# Designing a nanobody against a Pedobacter 2'-5' RNA ligase

The target, a 2'-5' RNA ligase from Pedobacter: MEDLYFIAIIPPVGLRERIDEIRKEVSLDHGVYSALKPPVHITLAAPFKLKPAMEQQLIQKLKSLCNFDPFIQKLEDFDGFPEHTVFIKALKNTGISALYKNLKAALKPYTEGSKNPINPHITIAYRDAKEAYPKIMEQYQNRRFREEFLTDHFTLLKHDGKRWNIHSEYYAQPAASQLEMSL

The starting binder, a 123-residue nanobody: QVQLQESGGGLVQPGGSLRLSCAASGFSVSTYDIGWVRQAPGEGREWVSAIIVRRGFAYYADSVKGRFTIARDNVKNTLYLLMDSLKSDDTAVYYCARPNPRYGLVLSELDYWGQGTQVTVSS

A model of the two together, with the target as the first chain:
Amino acid sequence: MEDLYFIAIIPPVGLRERIDEIRKEVSLDHGVYSALKPPVHITLAAPFKLKPAMEQQLIQKLKSLCNFDPFIQKLEDFDGFPEHTVFIKALKNTGISALYKNLKAALKPYTEGSKNPINPHITIAYRDAKEAYPKIMEQYQNRRFREEFLTDHFTLLKHDGKRWNIHSEYYAQPAASQLEMSL
Amino acid sequence: QVQLQESGGGLVQPGGSLRLSCAASGFSVSTYDIGWVRQAPGEGREWVSAIIVRRGFAYYADSVKGRFTIARDNVKNTLYLLMDSLKSDDTAVYYCARPNPRYGLVLSELDYWGQGTQVTVSS
Repeated sequence: MEDLYFIAIIPPVGLRERIDEIRKEVSLDHGVYSALKPPVHITLAAPFKLKPAMEQQLIQKLKSLCNFDPFIQKLEDFDGFPEHTVFIKALKNTGISALYKNLKAALKPYTEGSKNPINPHITIAYRDAKEAYPKIMEQYQNRRFREEFLTDHFTLLKHDGKRWNIHSEYYAQPAASQLEMSL
Repeated sequence: QVQLQESGGGLVQPGGSLRLSCAASGFSVSTYDIGWVRQAPGEGREWVSAIIVRRGFAYYADSVKGRFTIARDNVKNTLYLLMDSLKSDDTAVYYCARPNPRYGLVLSELDYWGQGTQVTVSS
């Protein structure tokens, strides 16, 4: 049997709580629930299946990608993919683009990636939102949301049959901090 | 109570250097993330650099990498920003800031920040 995984950027816990309040508002107002199942995230690699025996090989490959620099990820307002997904826009930048490209190359043995460049976003409604999409967009398309956060890791998530769980985190390998000045 | 007091700003020519200081009281700079945020005239705030204590590294904005160095003196409980090769684009008020650990470097959720020190790079 195969297990189900995806790879994502997970924002800091406080920001996740704020965005989760928005996801719950959408759910209460429009009766949609699919976007609540994963934690708040920006997808880097869409869900893929892997045999359990290959999990350690995948983990070692992901560890080899920790040589990226931390970067600030900006979030700016709402948009949608007609007629199925409403999301918070995540602004494209060289850091997320490089991370996405490197992940796509490393994951070729395990999954076919998209040929498109990354379109970063945080989903607040999808799948079960097709009927409600126009009303959700009317509520959010002009709503302001302006945040930014440090991205210093990416995350492998694994589905347990009910929920997506954080399986492992991969932190950027920084240069050693300078702790003392010569004064 | 927590206080952050910046100093060391001033007028400098392009290519010049400055050292900013941030005297901290009410907490130890060795145990909290702390860094520098700047705001240029008519612009929003931006993180310049921060020490991420839990991870043991310093973050630098791309615009300052290789020119600025963040450092701390745990005995004096003081944070520094050493600025070299200054450009006119570095003209801003520089604030010492302690971010909220639940949010990381989210600018809308700073726990504390000081009054700022003006840096002006002009000929």

Residues are numbered sequentially along each chain, without an antibody numbering scheme. All structures and binding outcomes here were predicted rather than measured.

The target site joined a helical stretch, V13 to R18, with strands bearing nonpolar I72, F149, L150 and Y171. Acidic E147, E148 and D152 lay alongside. The binder's CDR3 loop reached from the helix to the strands, while CDR2 covered the area around target P70, L150 and Y171. Each candidate was built on and compared with the best design so far, called the parent.

## 1. R102L/L107R

R102L/L107R was predicted to leave the binder holding the target less tightly. Binder R102 had formed a salt bridge with target E17 and backbone hydrogen bonds with target V13 and G14, whereas leucine hardly reached the helix. Binder R107 added hydrogen bonds to target E147 and E148. The lost helix contacts may have outweighed these, but neither substitution was isolated. Both were dropped.

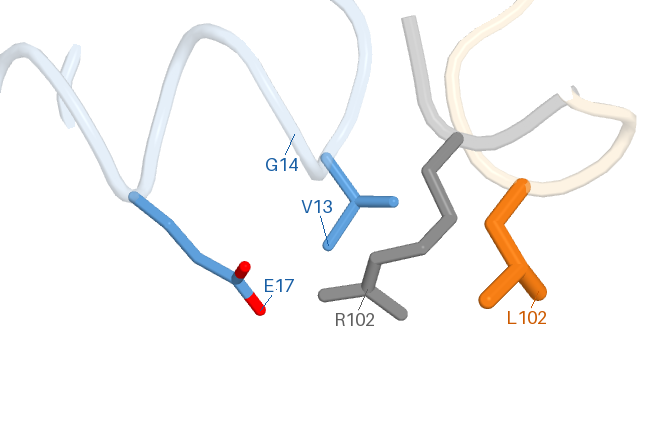
R102L is shown with the old side chain in gray, the new one in orange and target V13, G14 and E17 in blue. These views use one predicted model apiece and draw its polar contacts as dashes; the text follows the consensus of the predictions, so the two can differ.

## 2. E109K

The E109K variant's predicted engagement with the target remained about steady. Reversing the charge removed a salt bridge to target R18, and binder Y103 also lost contact with that arginine. The bridge therefore seemed dispensable in this setting. The parent was retained.

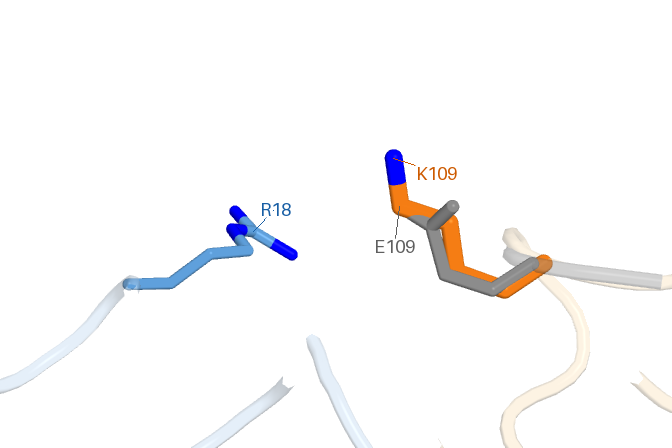
E109K is shown beside target R18.

## 3. R102F

R102F was flagged for a large predicted loss of affinity. The phenylalanine could not be placed reliably, so there were no new contacts to interpret. One plausible cause was that a rigid, uncharged ring could not replace arginine's pairing with target E17. Arginine stayed.

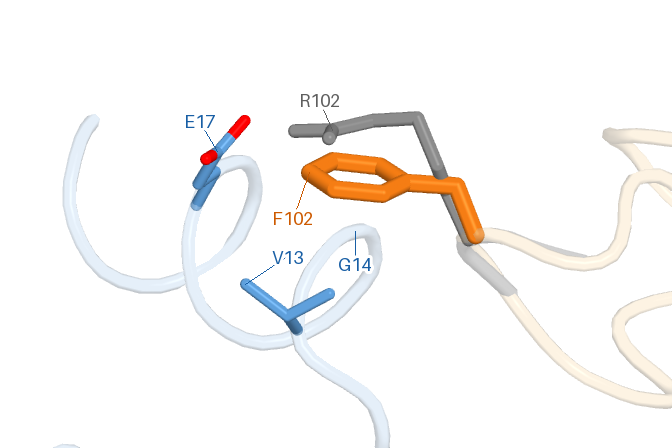
R102F is shown with target V13, G14 and E17.

## 4. Y103N

With Y103N, the modelled complex stayed about as strong as before. The tyrosine had rested against target G14, L15 and R18, while the smaller asparagine met target P12 and hydrogen-bonded to the G14 backbone. Binder R102 lost its backbone bonds and binder K65 its salt bridge, perhaps offset by new contacts between binder W47 and target E148. The substitution was not kept.

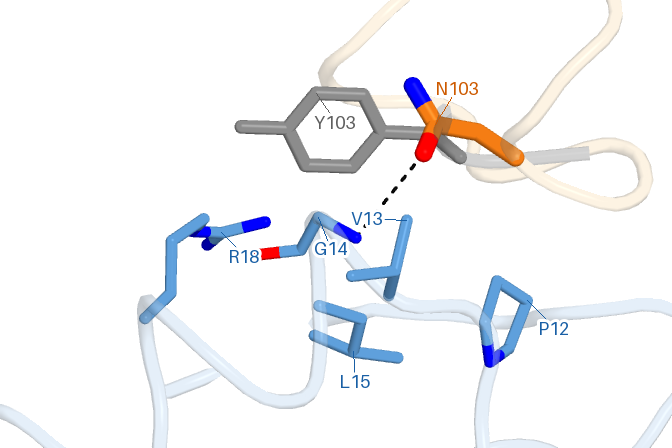
Y103N is shown among target P12, V13, G14, L15 and R18.

## 5. G104V

The G104V variant was expected to bind about as well as the parent. Glycine had only grazed target P12. Valine lay against target P12 and L150 and formed a backbone hydrogen bond with the latter. There was evidently room for a side chain, but filling it brought no clear benefit, and glycine remained.

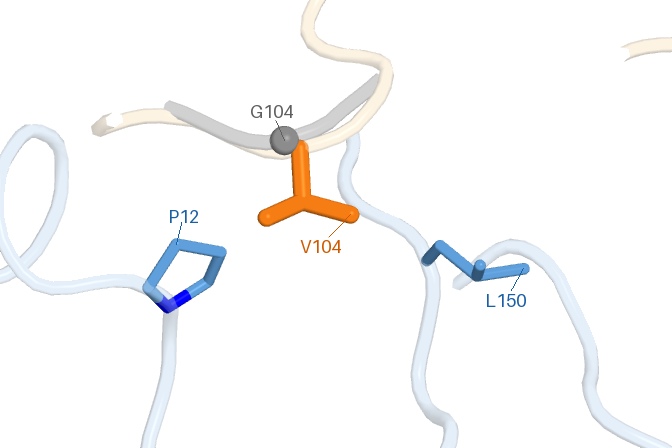
G104V is shown with target P12 and L150.

## 6. R54K/Y103F

R54K/Y103F was predicted to leave the binder gripping the target more tightly. Binder position 54 went from a glancing contact with target Y171 to no lasting contact. Binder F103 stayed against target G14 and L15 but left R18, which binder E109 now lay against. Removing the tyrosine hydroxyl may have suited this nonpolar patch, although neither substitution could be credited alone. This candidate became the parent.

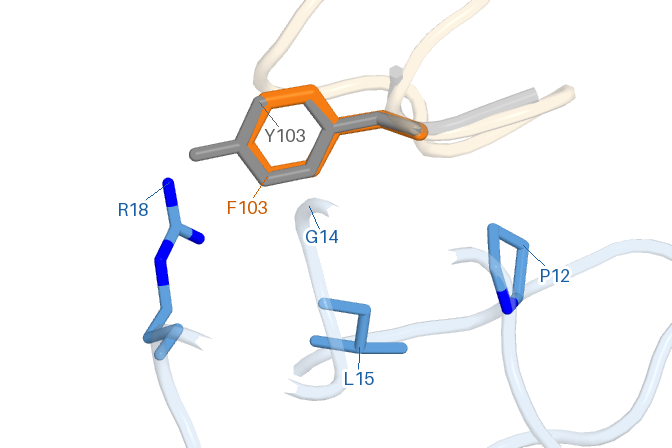
Y103F is shown with target P12, G14, L15 and R18.

## 7. F57Y/E109K

The computed engagement of the F57Y/E109K variant changed little. Binder Y57 kept the ring's contacts with target P70, L150, D152 and P174 and added a hydrogen bond to D152. Binder K109 put a positive charge near target R18, where a salt bridge had been. A gain and a cost may have cancelled, and the pair was not adopted.

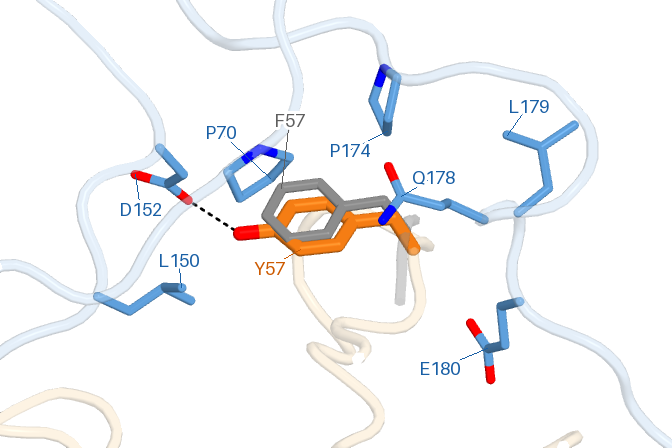
F57Y is shown with target residues including P70, L150, D152 and P174.

## 8. V29I

V29I was flagged as making little difference to predicted affinity. Neither side chain at this CDR1 position touched the target consistently. A backbone hydrogen bond appeared between binder G104 and target L150 without evident benefit, and the parent stood.

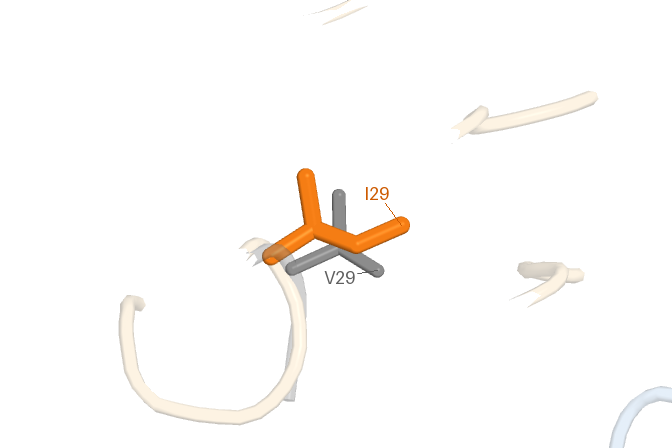
V29I is shown with no target residue near enough to draw.

## 9. R55T/A58V

Owing to R55T/A58V, the modelled complex weakened. The short threonine lost arginine's contact with target Y171, while valine engaged target Q178 and E180. The binder shifted, and its Y59, K65 and R102 lost interactions with target L150, D69 and V13, respectively. New contacts with the target's C-terminal tail apparently did not repay these losses. Both substitutions were discarded.

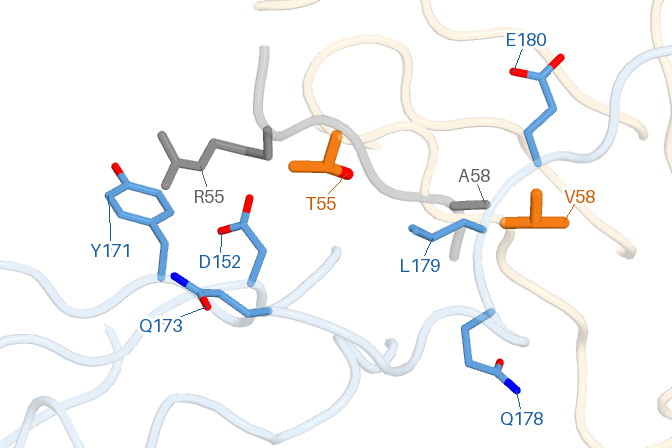
R55T and A58V are shown with target residues including Y171, Q178, L179 and E180.

## 10. F57Y

The F57Y variant was expected to bind more tightly than the parent. The ring left target L150 but stayed against P70, D152 and P174, and it gained a hydrogen bond to D152. Binder G104 also bonded to the backbone of target L150. Pairing a hydroxyl with a carboxylate plausibly explained the gain. The result suggested that E109K, though harmless in the starting design, had masked this benefit in candidate 7. F57Y was carried forward.

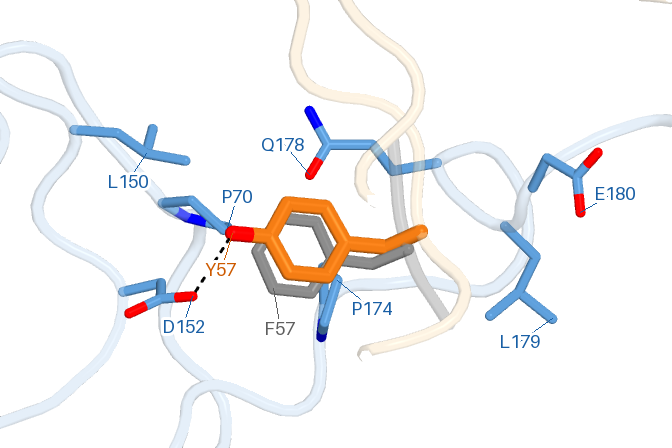
F57Y is shown amid target residues including P70, L150, D152 and P174.

## 11. R55I

R55I was predicted to leave the binder holding on far less tightly. Isoleucine touched target P70 instead of Y171, which binder K54 now contacted. Binder Y57 lost its hold on target D152, and binder G104 its bond to target L150. The short, branched side chain may have unsettled its neighbours. The parent was kept.

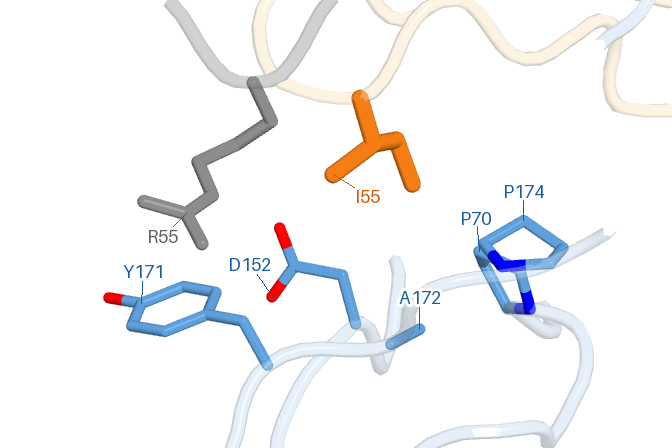
R55I is shown with target P70, D152, Y171, A172 and P174.

## 12. V106S

The V106S variant's predicted engagement with the target intensified. Valine had leaned on target F149, whereas serine hydrogen-bonded to target E147. Binder L107 gained a backbone hydrogen bond to target E148, and binder F103 reached target R18. A small hydrogen-bond donor seemed to suit this acidic edge better than a nonpolar group. This candidate became the parent.

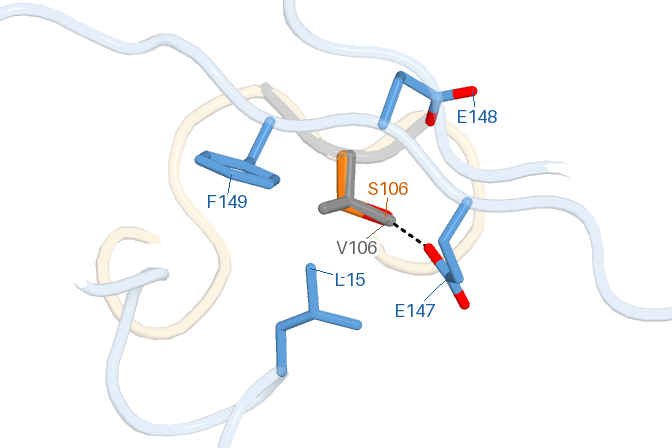
V106S is shown with target L15, E147, E148 and F149.

## 13. R55F

R55F was flagged for a predicted loss of affinity. Phenylalanine preserved the contact with target Y171, yet binder Y57 again parted from target D152. Reaching Y171 was apparently not enough, and arginine's charge or flexibility may have mattered near the aspartate. The substitution was dropped.

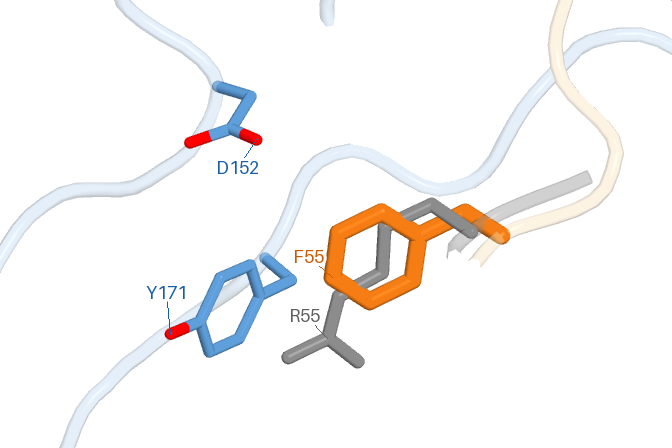
R55F is shown beside target D152 and Y171.

## 14. R102P/L107F

Owing to R102P/L107F, the modelled complex weakened greatly. Proline, which lacks both a charge and a backbone NH, kept none of arginine's contacts with the target helix, and binder F103 came away too. Binder F107 spread over target I72, E148 and L150, but the new contacts did not compensate. The other substitutions at binder 102 made proline the likelier cause. Neither was kept.

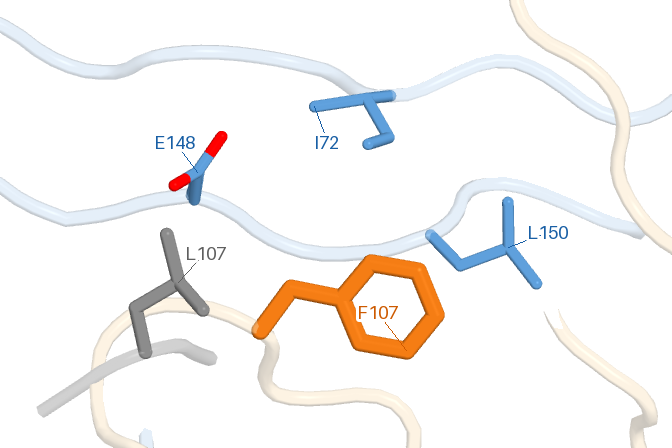
L107F is shown with target I72, E148 and L150.

## 15. G104Y

The G104Y variant was expected to bind about as tightly as the parent. Tyrosine retained the backbone bond to target L150, lay against target P12, L150 and D152, and hydrogen-bonded to D152. The contacts did not explain why this brought no gain. Glycine was retained.

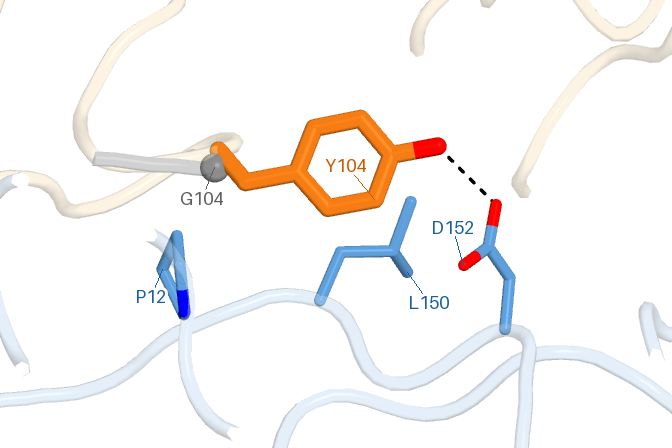
G104Y is shown with target P12, L150 and D152.

## 16. Y57R

Y57R was predicted to loosen the binder's grip. Arginine hydrogen-bonded to the backbone of target A172 but gave up the ring's contacts with target P70, D152 and P174. Despite its charge, it formed no salt bridge with D152, suggesting that this proline-lined patch preferred an aromatic ring. Tyrosine stayed.

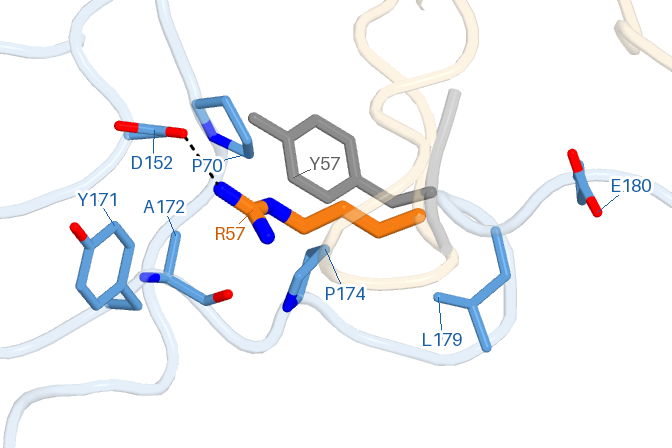
Y57R is shown with target residues including P70, D152, A172 and P174.

## 17. G56M

The G56M variant's computed engagement held roughly steady. Like glycine, methionine only brushed the target's tail. Binder I51, A58 and R72 lost interactions with target Q178 or E180, which hinted that these contributed little. The parent was unchanged.

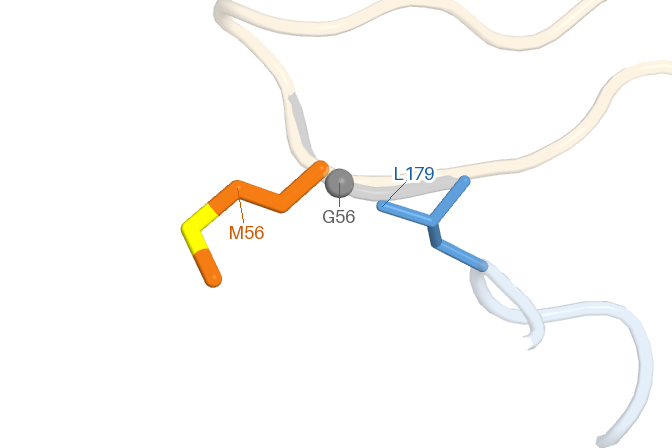
G56M is shown near target L179.

## The resulting design

The best design was candidate 12, carrying R54K/F57Y/Y103F/V106S. It was predicted to bind far better than the starting nanobody, with a confidently modelled interface.

Its sequence: QVQLQESGGGLVQPGGSLRLSCAASGFSVSTYDIGWVRQAPGEGREWVSAIIVKRGYAYYADSVKGRFTIARDNVKNTLYLLMDSLKSDDTAVYYCARPNPRFGLSLSELDYWGQGTQVTVSS

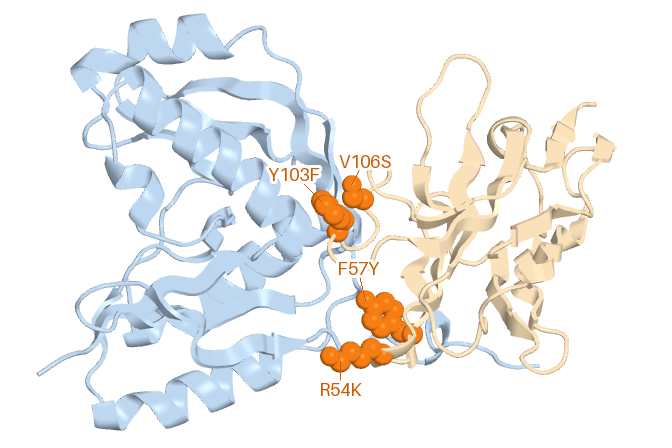
The whole final complex is shown with the target in pale blue, the binder in pale orange and the side chains that differ from the start as orange spheres.

## What this target wants from a binder

The predictions favored a hold on both sides of the site. In CDR3, they favored arginine at 102 facing target E17, and a small hydrogen-bond donor, serine, at 106 facing target E147. Phenylalanine at binder 103 fitted against the helix, although its benefit was never separated from that of R54K. In CDR2, they favored arginine at 55 against target Y171, and tyrosine at 57, with its ring on target P70 and P174 and a hydrogen bond to D152. Between these areas, binder I52, Y59 and L105 covered the nonpolar patch at target I72 and L150, but were never varied.

The predictions argued against replacing binder R55 or R102, since every candidate that did so fared worse, and against trading the ring at 57 for arginine. A positive charge facing target R18 was neutral at best. Larger side chains at binder 29, 56 and 104 offered no clear predicted gain, and extra contacts elsewhere did not make up for losing the hold on the helix.